The target was the CRISPR-associated endoribonuclease Cas2 from Bifidobacterium.

Target sequence: MNNLMQRYIVAYDIKDDSRRIRVAKLLQSYGNRLQYSVFLMEMREVRLVRMEERLHTLINGAEDSVVIARLDDAKASESIVFIGSRNYEDVRVPTVI

Starting nanobody: QLQLVESGGGLVQPGGSLRLSCEASGFLLSLQINGWYRQAPGKQRELVAFISLSGRTKYADSVKGRFTISRDNAKNTVYLQMNSLRPEDTAIYYCAAHLDTGYTETDYWGKGTPVTVSS

This is the structural model for those sequences.
Amino acid sequence: MNNLMQRYIVAYDIKDDSRRIRVAKLLQSYGNRLQYSVFLMEMREVRLVRMEERLHTLINGAEDSVVIARLDDAKASESIVFIGSRNYEDVRVPTVI
Amino acid sequence: QLQLVESGGGLVQPGGSLRLSCEASGFLLSLQINGWYRQAPGKQRELVAFISLSGRTKYADSVKGRFTISRDNAKNTVYLQMNSLRPEDTAIYYCAAHLDTGYTETDYWGKGTPVTVSS
């Protein structure tokens, strides 16, 4: 059975404040926040499909955008580089411009 | 009881077409993400296509443009239309329903329908 965990970077640009808060809350249920508008997901592809379905109900396709990029193979976590001292872990969802 | 039953597999020449069907009983396919997977001899089972609750579709790169997943809610059936078949499409094809209750992820699988593409 193909139950392989995949890794994805999800970034968004949501114009409306209320929609942006709801998108961030949804993405927090799927993965870890790396920056205000950037998440890292480790999940099966079927979960990605479910997340995409929920995103489509939340966003305004004319104004908003979400970028999803799949990271290759098992060593991708060792290649993620953070520059700067800010640790985003445990930061409550702020208003994002 | 909860069941998925595939049909429509068989032997076909390269360039040919087949339509696979998967009928569910005991639950509604329209409330789940439905998928087609395939497993060639000696290989791992791989994703072929998904169809979401709202009918959005997603395909493996190897089949994009040649295969089409669809669902008929009235018949509680999901289909895989396979066109321009190639020998590398030879596999056992499995229908799946992916349930997510918020607490668990549960997968239901059909028994599989064999597809052979050879001259």
């Amino acid at each position: 059975m193909n139950n392989l965990m995949q890794r994805y970077i999800v970034a968004y640009d949501i114009k409306d404040d209320s929609r942006r808060i709801r998108v961030a809350k949804l993405l927090q249920s799927y993965g870890n926040r790396l920056q205000y508008s950037v998440f890292l997901m480790e999940m099966r592809e079927v979960r990605l499909v479910r997340m995409e379905e929920r995103l489509h109900t939340l966003i305004n396709g004319a104004e908003d955008s979400v970028v999803i990029a799949r990271l290759d193979d098992a060593k991708a976590s060792e290649s993620i580089v953070f520059i700067g001292s800010r640790n985003y872990e445990d930061v409550r969802v702020p208003t994002v411009i | 009881q909860l069941q998925l039953v595939e049909s429509g597999g068989g032997l076909v020449q390269p360039g040919g077409s087949l339509r696979l069907s998967c009928e569910a009983s005991g639950f509604l396919l329209s409330l789940q993400i439905n998928g087609w997977y395939r497993q060639a001899p000696g290989k791992q089972r791989e994703l072929v296509a998904f169809i979401s609750l709202s009918g959005r579709t997603k395909y493996a790169d190897s089949v994009k443009g040649r295969f089409t997943i669809s669902r008929d809610n009235a018949k509680n059936t999901v289909y895989l239309q396979m066109n321009s078949l190639r020998p590398e499409d030879t596999a056992i094809y499995y229908c799946a329903a992916h349930l997510d209750t918020g607490y668990t992820e549960t997968d239901y699988w059909g028994k599989g329908t064999p597809v052979t593409v050879s001259s």

All structures and outcomes described here were predicted computationally, and none has been tested by experiment.

The first mutant, L31D (numbered sequentially along the chain), was flagged in the prediction as probably indistinguishable in affinity from the starting design. Neither leucine nor aspartate made a steady target contact from this CDR1 position, which may explain why the new charge mattered so little. The binder's D100 gained a salt bridge with target R47, but the starting design remained the incumbent, the best design so far.

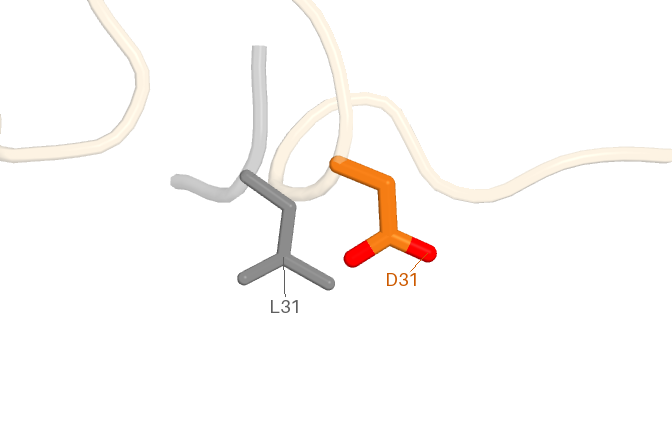
Close-up of L31D, with the old side chain gray and the new one orange; target residues, blue in close-ups, are too distant to appear here. Each close-up shows one of several predicted models, with close polar atoms joined by dashes; the text goes by what most predictions agree on, which may be fewer bonds.

Following L99E, the binder was predicted to hold the target about as tightly as the incumbent, and the change was dropped. This CDR3 residue had no lasting contact in either form. Elsewhere, binder L53 picked up contacts with target R50 and E53, and binder D100 with target Y30, to no evident benefit.

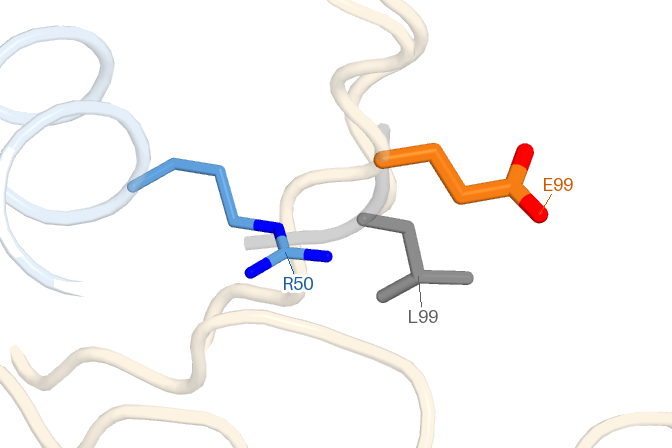
Close-up of L99E with target R50.

For F50K, the affinity prediction pointed down, so phenylalanine stayed. Its ring, in CDR2, had rested against target E45, V46 and V49, whereas the lysine mutant could not be placed reliably on the target. Lysine might seem a good partner for the glutamate, but its charge was probably a poor match for the two valines.

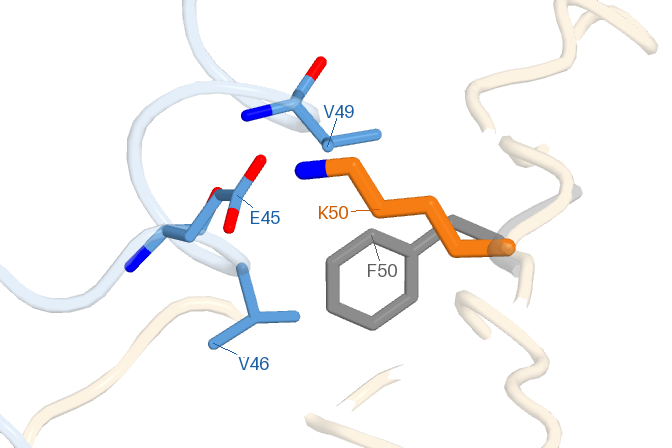
Close-up of F50K, laid onto the incumbent's pose, with target E45, V46 and V49.

The F50L+L53P mutant's predicted affinity increased greatly, and it became the incumbent. Leucine preserved the packing against target E45 and V46 but not V49, which binder K58 now contacted, while binder L47 reached target E45. Also in CDR2, L53 had only brushed target R50 and E53, and proline just grazed the latter. Proline restricts the backbone and may have steadied the loop, although the effects of the two changes could not be separated.

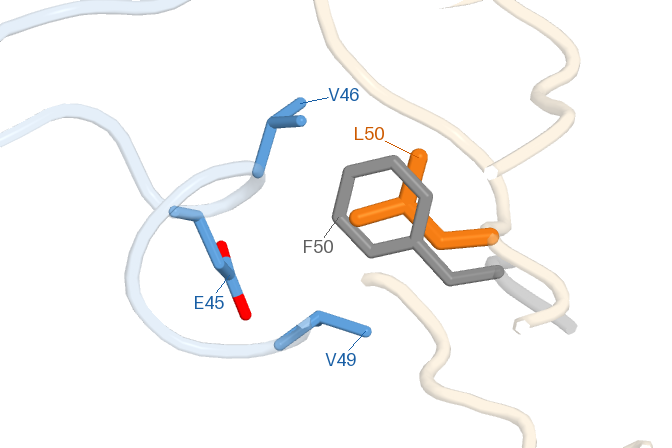
Close-up of F50L with target E45, V46 and V49.

When H98K was tried, modelled binding dropped sharply, and histidine was kept. From CDR3 it had packed against target V46 and made a backbone hydrogen bond with target R50. With lysine, no dependable binding arrangement emerged. A flexible, positively charged chain was plausibly a poor substitute for a compact ring on this arginine-rich stretch of the target.

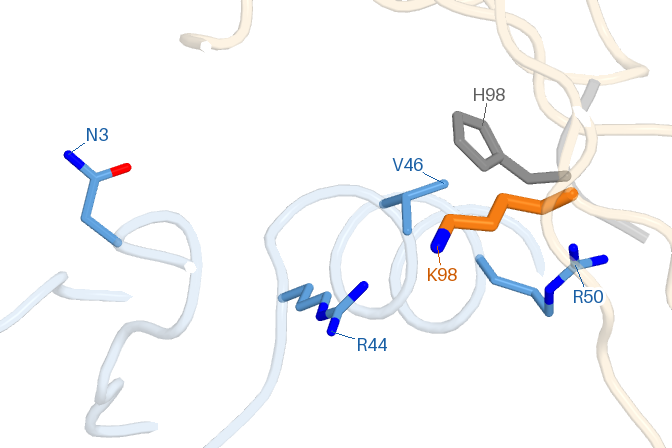
Close-up of H98K with target N3, R44, V46 and R50.

With I33D+R56Y, the binder was expected to bind far less tightly, and neither change was retained. In CDR1, I33 had lain against target V46, V49 and R50; aspartate kept V46 and formed a salt bridge with R50 but lost V49. In CDR2, R56 had made a salt bridge with target E53 and a hydrogen bond with target H56, whereas tyrosine packed against target V49 and E53. Backbone hydrogen bonds involving binder S54 and H98 also disappeared. Placing a charge beside the valines, removing the arginine, or both could have outweighed the new contacts.

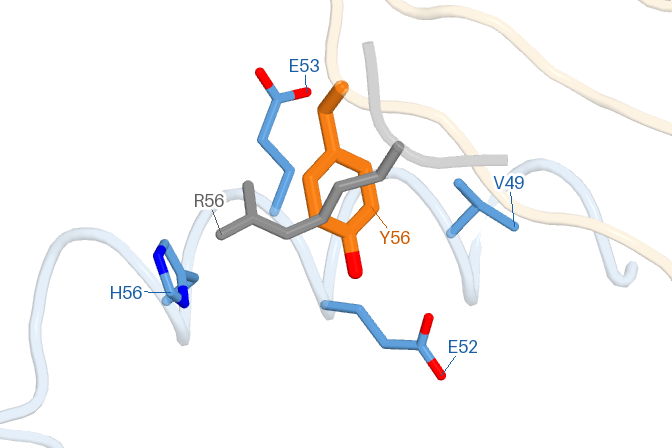
Close-up of R56Y with target V49, E52, E53 and H56.

L50F+S54K was flagged in the prediction as probably much looser than the incumbent and was set aside. Phenylalanine regained target V49, while binder L47 lost target E45. In CDR2, S54 had made two hydrogen bonds with target E53, and lysine kept only the backbone one, lying against the glutamate without forming a salt bridge. Losing serine's short, well-placed hydroxyl was a plausible cost, but the lysine was never tested alone.

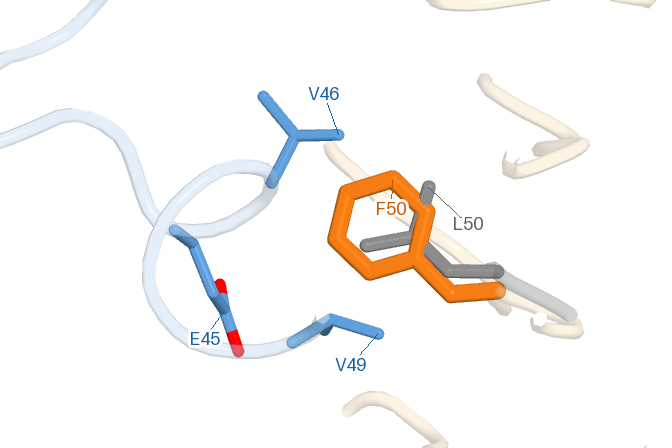
Close-up of L50F with target E45, V46 and V49.

Following R56Q, the binder was predicted to hold the target less tightly, so arginine remained. Glutamine gave up the salt bridge with target E53, and the hydrogen bond and packing with target H56 dwindled to a glancing contact. This single change suggested that polarity alone was insufficient here, and that arginine's reach or charge mattered.

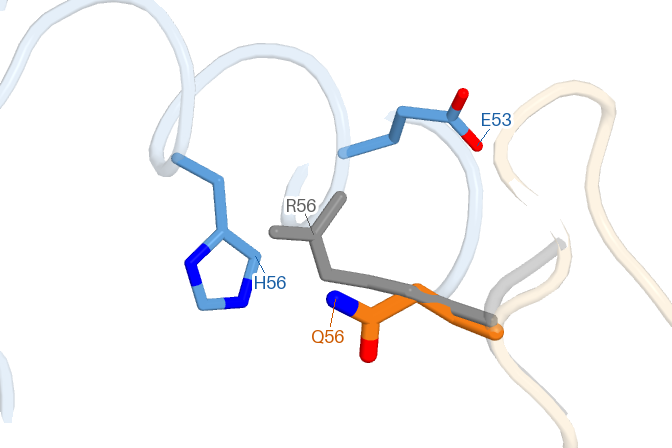
Close-up of R56Q with target E53 and H56.

For I33W+H98T, the affinity prediction pointed steeply down, and the incumbent stood. Binder I33 and H98 had both contacted target V46 and R50, with I33 also reaching V49, but the mutant had no trustworthy placement. Tryptophan may have crowded this shared patch, or threonine may have left it underfilled. There were no reliable new contacts to distinguish these possibilities.

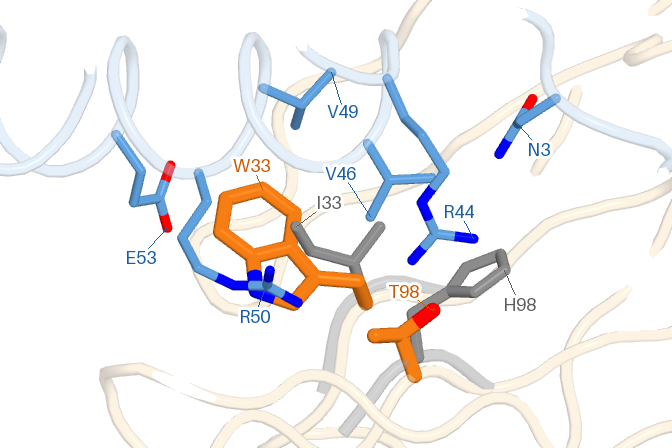
Close-up of I33W+H98T, laid onto the incumbent's pose, with target N3, R44, V46, V49, R50 and E53.

When Y59A was tried, modelled binding held steady, and the incumbent was unchanged. The CDR2 tyrosine had no persistent target contact, and alanine only skimmed target M1. Binder Y37 lost its packing against target N2 at no apparent cost. The large ring at position 59 therefore seemed dispensable for the interface.

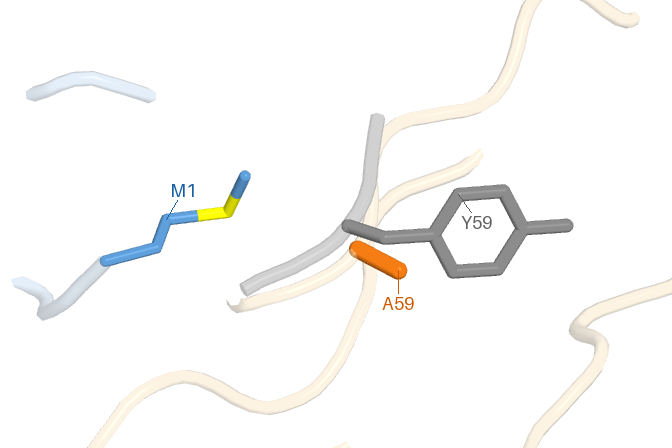
Close-up of Y59A with target M1.

With L31D+L50F+Y59A, the binder was expected to bind more tightly, and all three changes joined P53 in a new incumbent. D31 and A59 lightly touched target R50 and M1, respectively, where their predecessors had no steady contacts. F50 covered target M1, V46 and V49, compared with E45 and V46 for leucine.

The binder also shifted on the target. Its L47 moved from target E45 to M1, its P53 settled against target R50, and its R56 gained target V49 while losing the hydrogen bond with target H56. L31D and Y59A had each been neutral alone, which made the broader hydrophobic coverage of F50 an attractive explanation. Yet L50F had also been part of a much poorer mutant, so the gain could be assigned only to the combination.

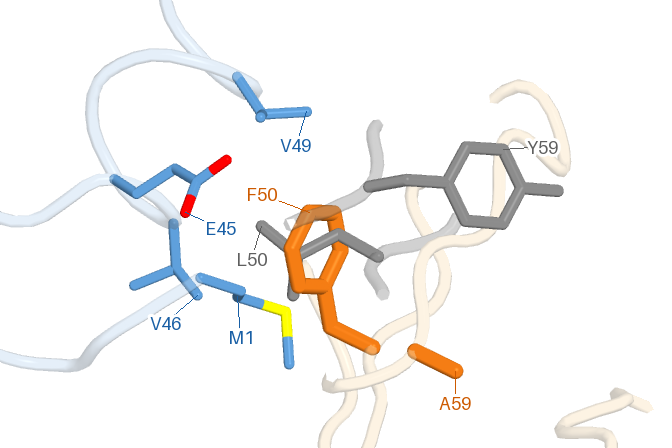
Close-up of L50F+Y59A with target M1, E45, V46 and V49.

G102L was flagged in the prediction as probably far looser than the incumbent, and glycine was kept. Leucine preserved this CDR3 position's backbone hydrogen bond with target R47 and added packing against target S29, Y30 and R54. Over in CDR2, however, P53, R56 and K58 lost their respective contacts with target R50, V49 and M1. The added bulk, or the loss of glycine's backbone freedom, may have disturbed how the whole binder sat, despite the richer local contacts.

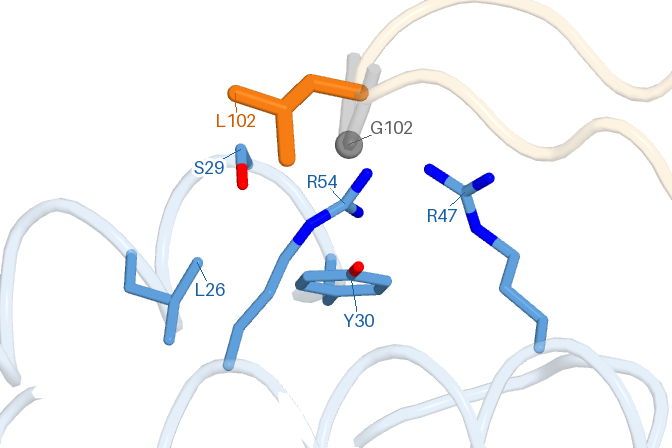
Close-up of G102L with target L26, S29, Y30, R47 and R54.

Following I33W+P53W+G102E, the binder was predicted to hold the target much less tightly, and all three changes were discarded. Previously, I33 had packed against target V46, V49 and R50, P53 had met target R50, and G102 had made a backbone hydrogen bond with target R47. The mutant could not be positioned with confidence. Every replacement was larger, so crowding was a reasonable guess, though no single change could be blamed.

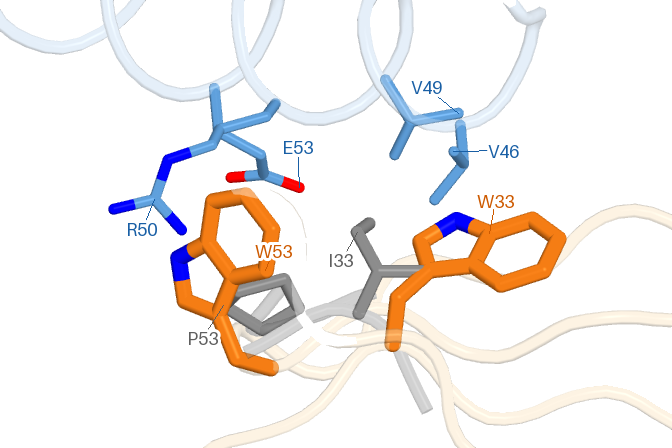
Close-up of I33W+P53W with target V46, V49, R50 and E53.

For I33V, the affinity prediction pointed up, making this mutant the incumbent. Valine, one carbon smaller but still branched and hydrophobic, stayed against target V46 and R50 while releasing V49. Binder F50 gained packing against target E45, and binder D100 a salt bridge with target R54, although binder R56 and K58 lost packing against target V49 and E45, respectively. The smaller side chain may have let the surrounding loops seat more comfortably.

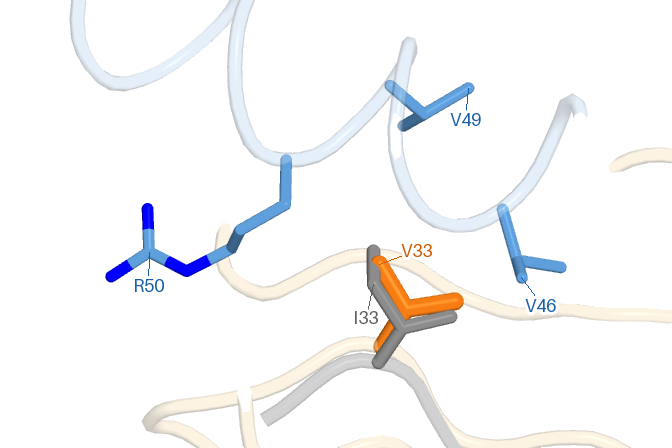
Close-up of I33V with target V46, V49 and R50.

The A59V mutant's predicted affinity was maintained, and alanine stayed. Both side chains made only marginal contact with target M1. Together with the earlier tyrosine-to-alanine result, this suggested a tolerant position at the edge of the interface.

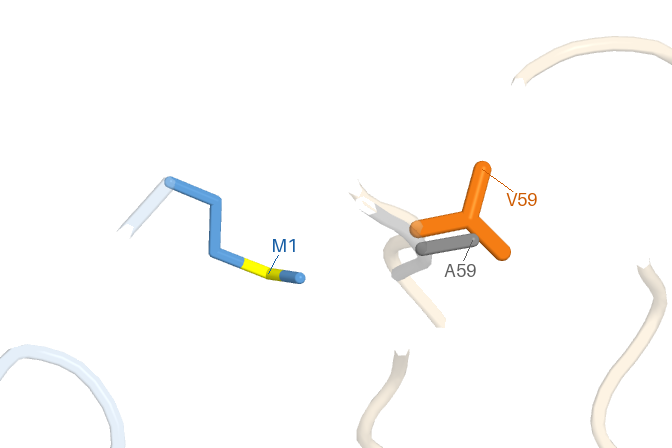
Close-up of A59V with target M1.

When P53I+R56K was tried, modelled binding dropped, and the pair was not carried forward. Isoleucine retained proline's packing against target R50 and added a backbone hydrogen bond with target E53. Binder R56, by now, had a salt bridge with target E52, but lysine found no steady partner despite having the same charge. Binder D100 also lost its bridge with target R54. Lysine's shorter reach would fit the R56Q result, although removing proline's rigidity could also have contributed.

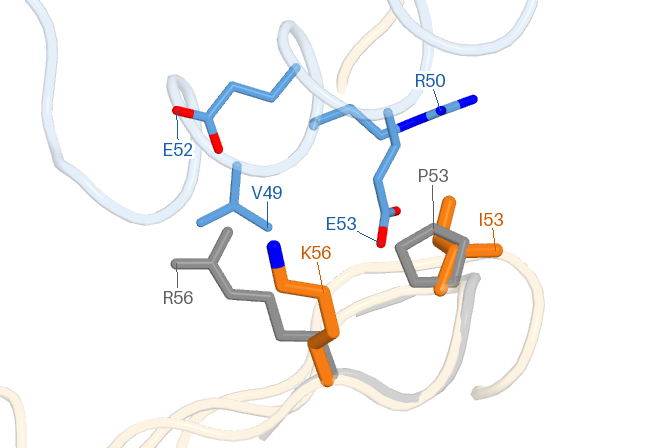
Close-up of P53I+R56K with target V49, R50, E52 and E53.

With Q32W+D100E, the binder was expected to bind about as tightly, leaving the incumbent in place. In CDR1, tryptophan lay against target R50, where glutamine had made no steady contact. In CDR3, glutamate preserved aspartate's contacts with target Y30, R47 and R50, but formed a salt bridge with R50 in place of R54. Backbone hydrogen bonds from binder G102 to target R47 and from binder Y103 to target S29 were lost, so gains and losses may have cancelled.

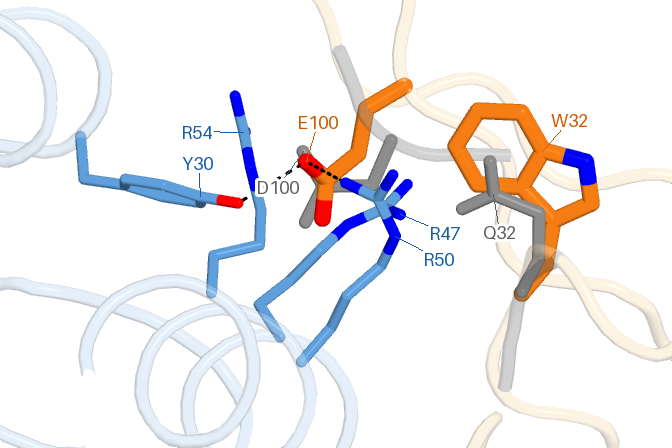
Close-up of Q32W+D100E with target Y30, R47, R50 and R54.

The best design overall carried L31D+I33V+L53P+Y59A, with position 50 back at its original phenylalanine. It was predicted to bind far more tightly than the starting nanobody, and its interface was modelled with confidence.

Final sequence: QLQLVESGGGLVQPGGSLRLSCEASGFLLSDQVNGWYRQAPGKQRELVAFISPSGRTKAADSVKGRFTISRDNAKNTVYLQMNSLRPEDTAIYYCAAHLDTGYTETDYWGKGTPVTVSS

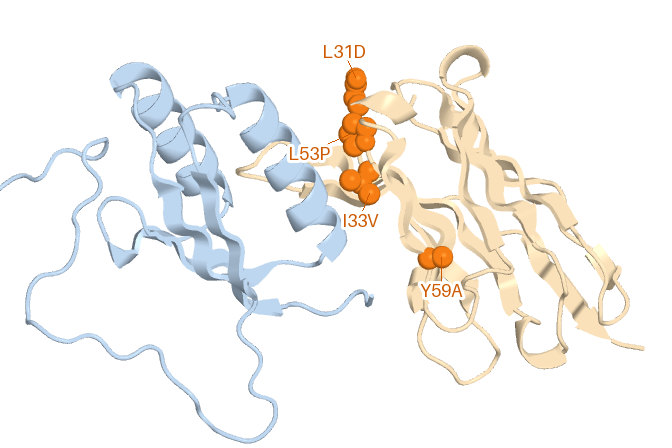
The whole final complex, with the target pale blue, the binder pale orange and the side chains that differ from the start shown as orange spheres.

Taken together, the predictions favored a binder that covered target V46, V49 and M1 with well-fitted, largely nonpolar side chains. On the binder, that meant a small branched residue at 33, with valine preferred to isoleucine, a hydrophobic residue at 50, and histidine at 98, supported by framework L47. Lysine at 50 or 98 lowered predicted affinity. Aspartate or tryptophan at 33 appeared only in much poorer mutants, though always alongside other changes.

Around that patch, the favored design matched the target's charges. In CDR2, S52 and S54 hydrogen-bonded with target E53, while R56 and K58 paired with target E52 and E45. Every mutant that replaced binder R56 fared worse, and proline at 53 belonged to every improved design without ever being tested alone. In CDR3, the acidic D100, E105 and D107 met target R44, R47 and R54, and G102 and Y103 supplied backbone hydrogen bonds.

Binder positions 31, 59 and 99 tolerated the single changes tried. Within the interface, the predictions favored keeping glycine at 102 and arginine at 56, keeping new charges away from the target's valines, and avoiding bulk that gained local contacts at the expense of the overall fit.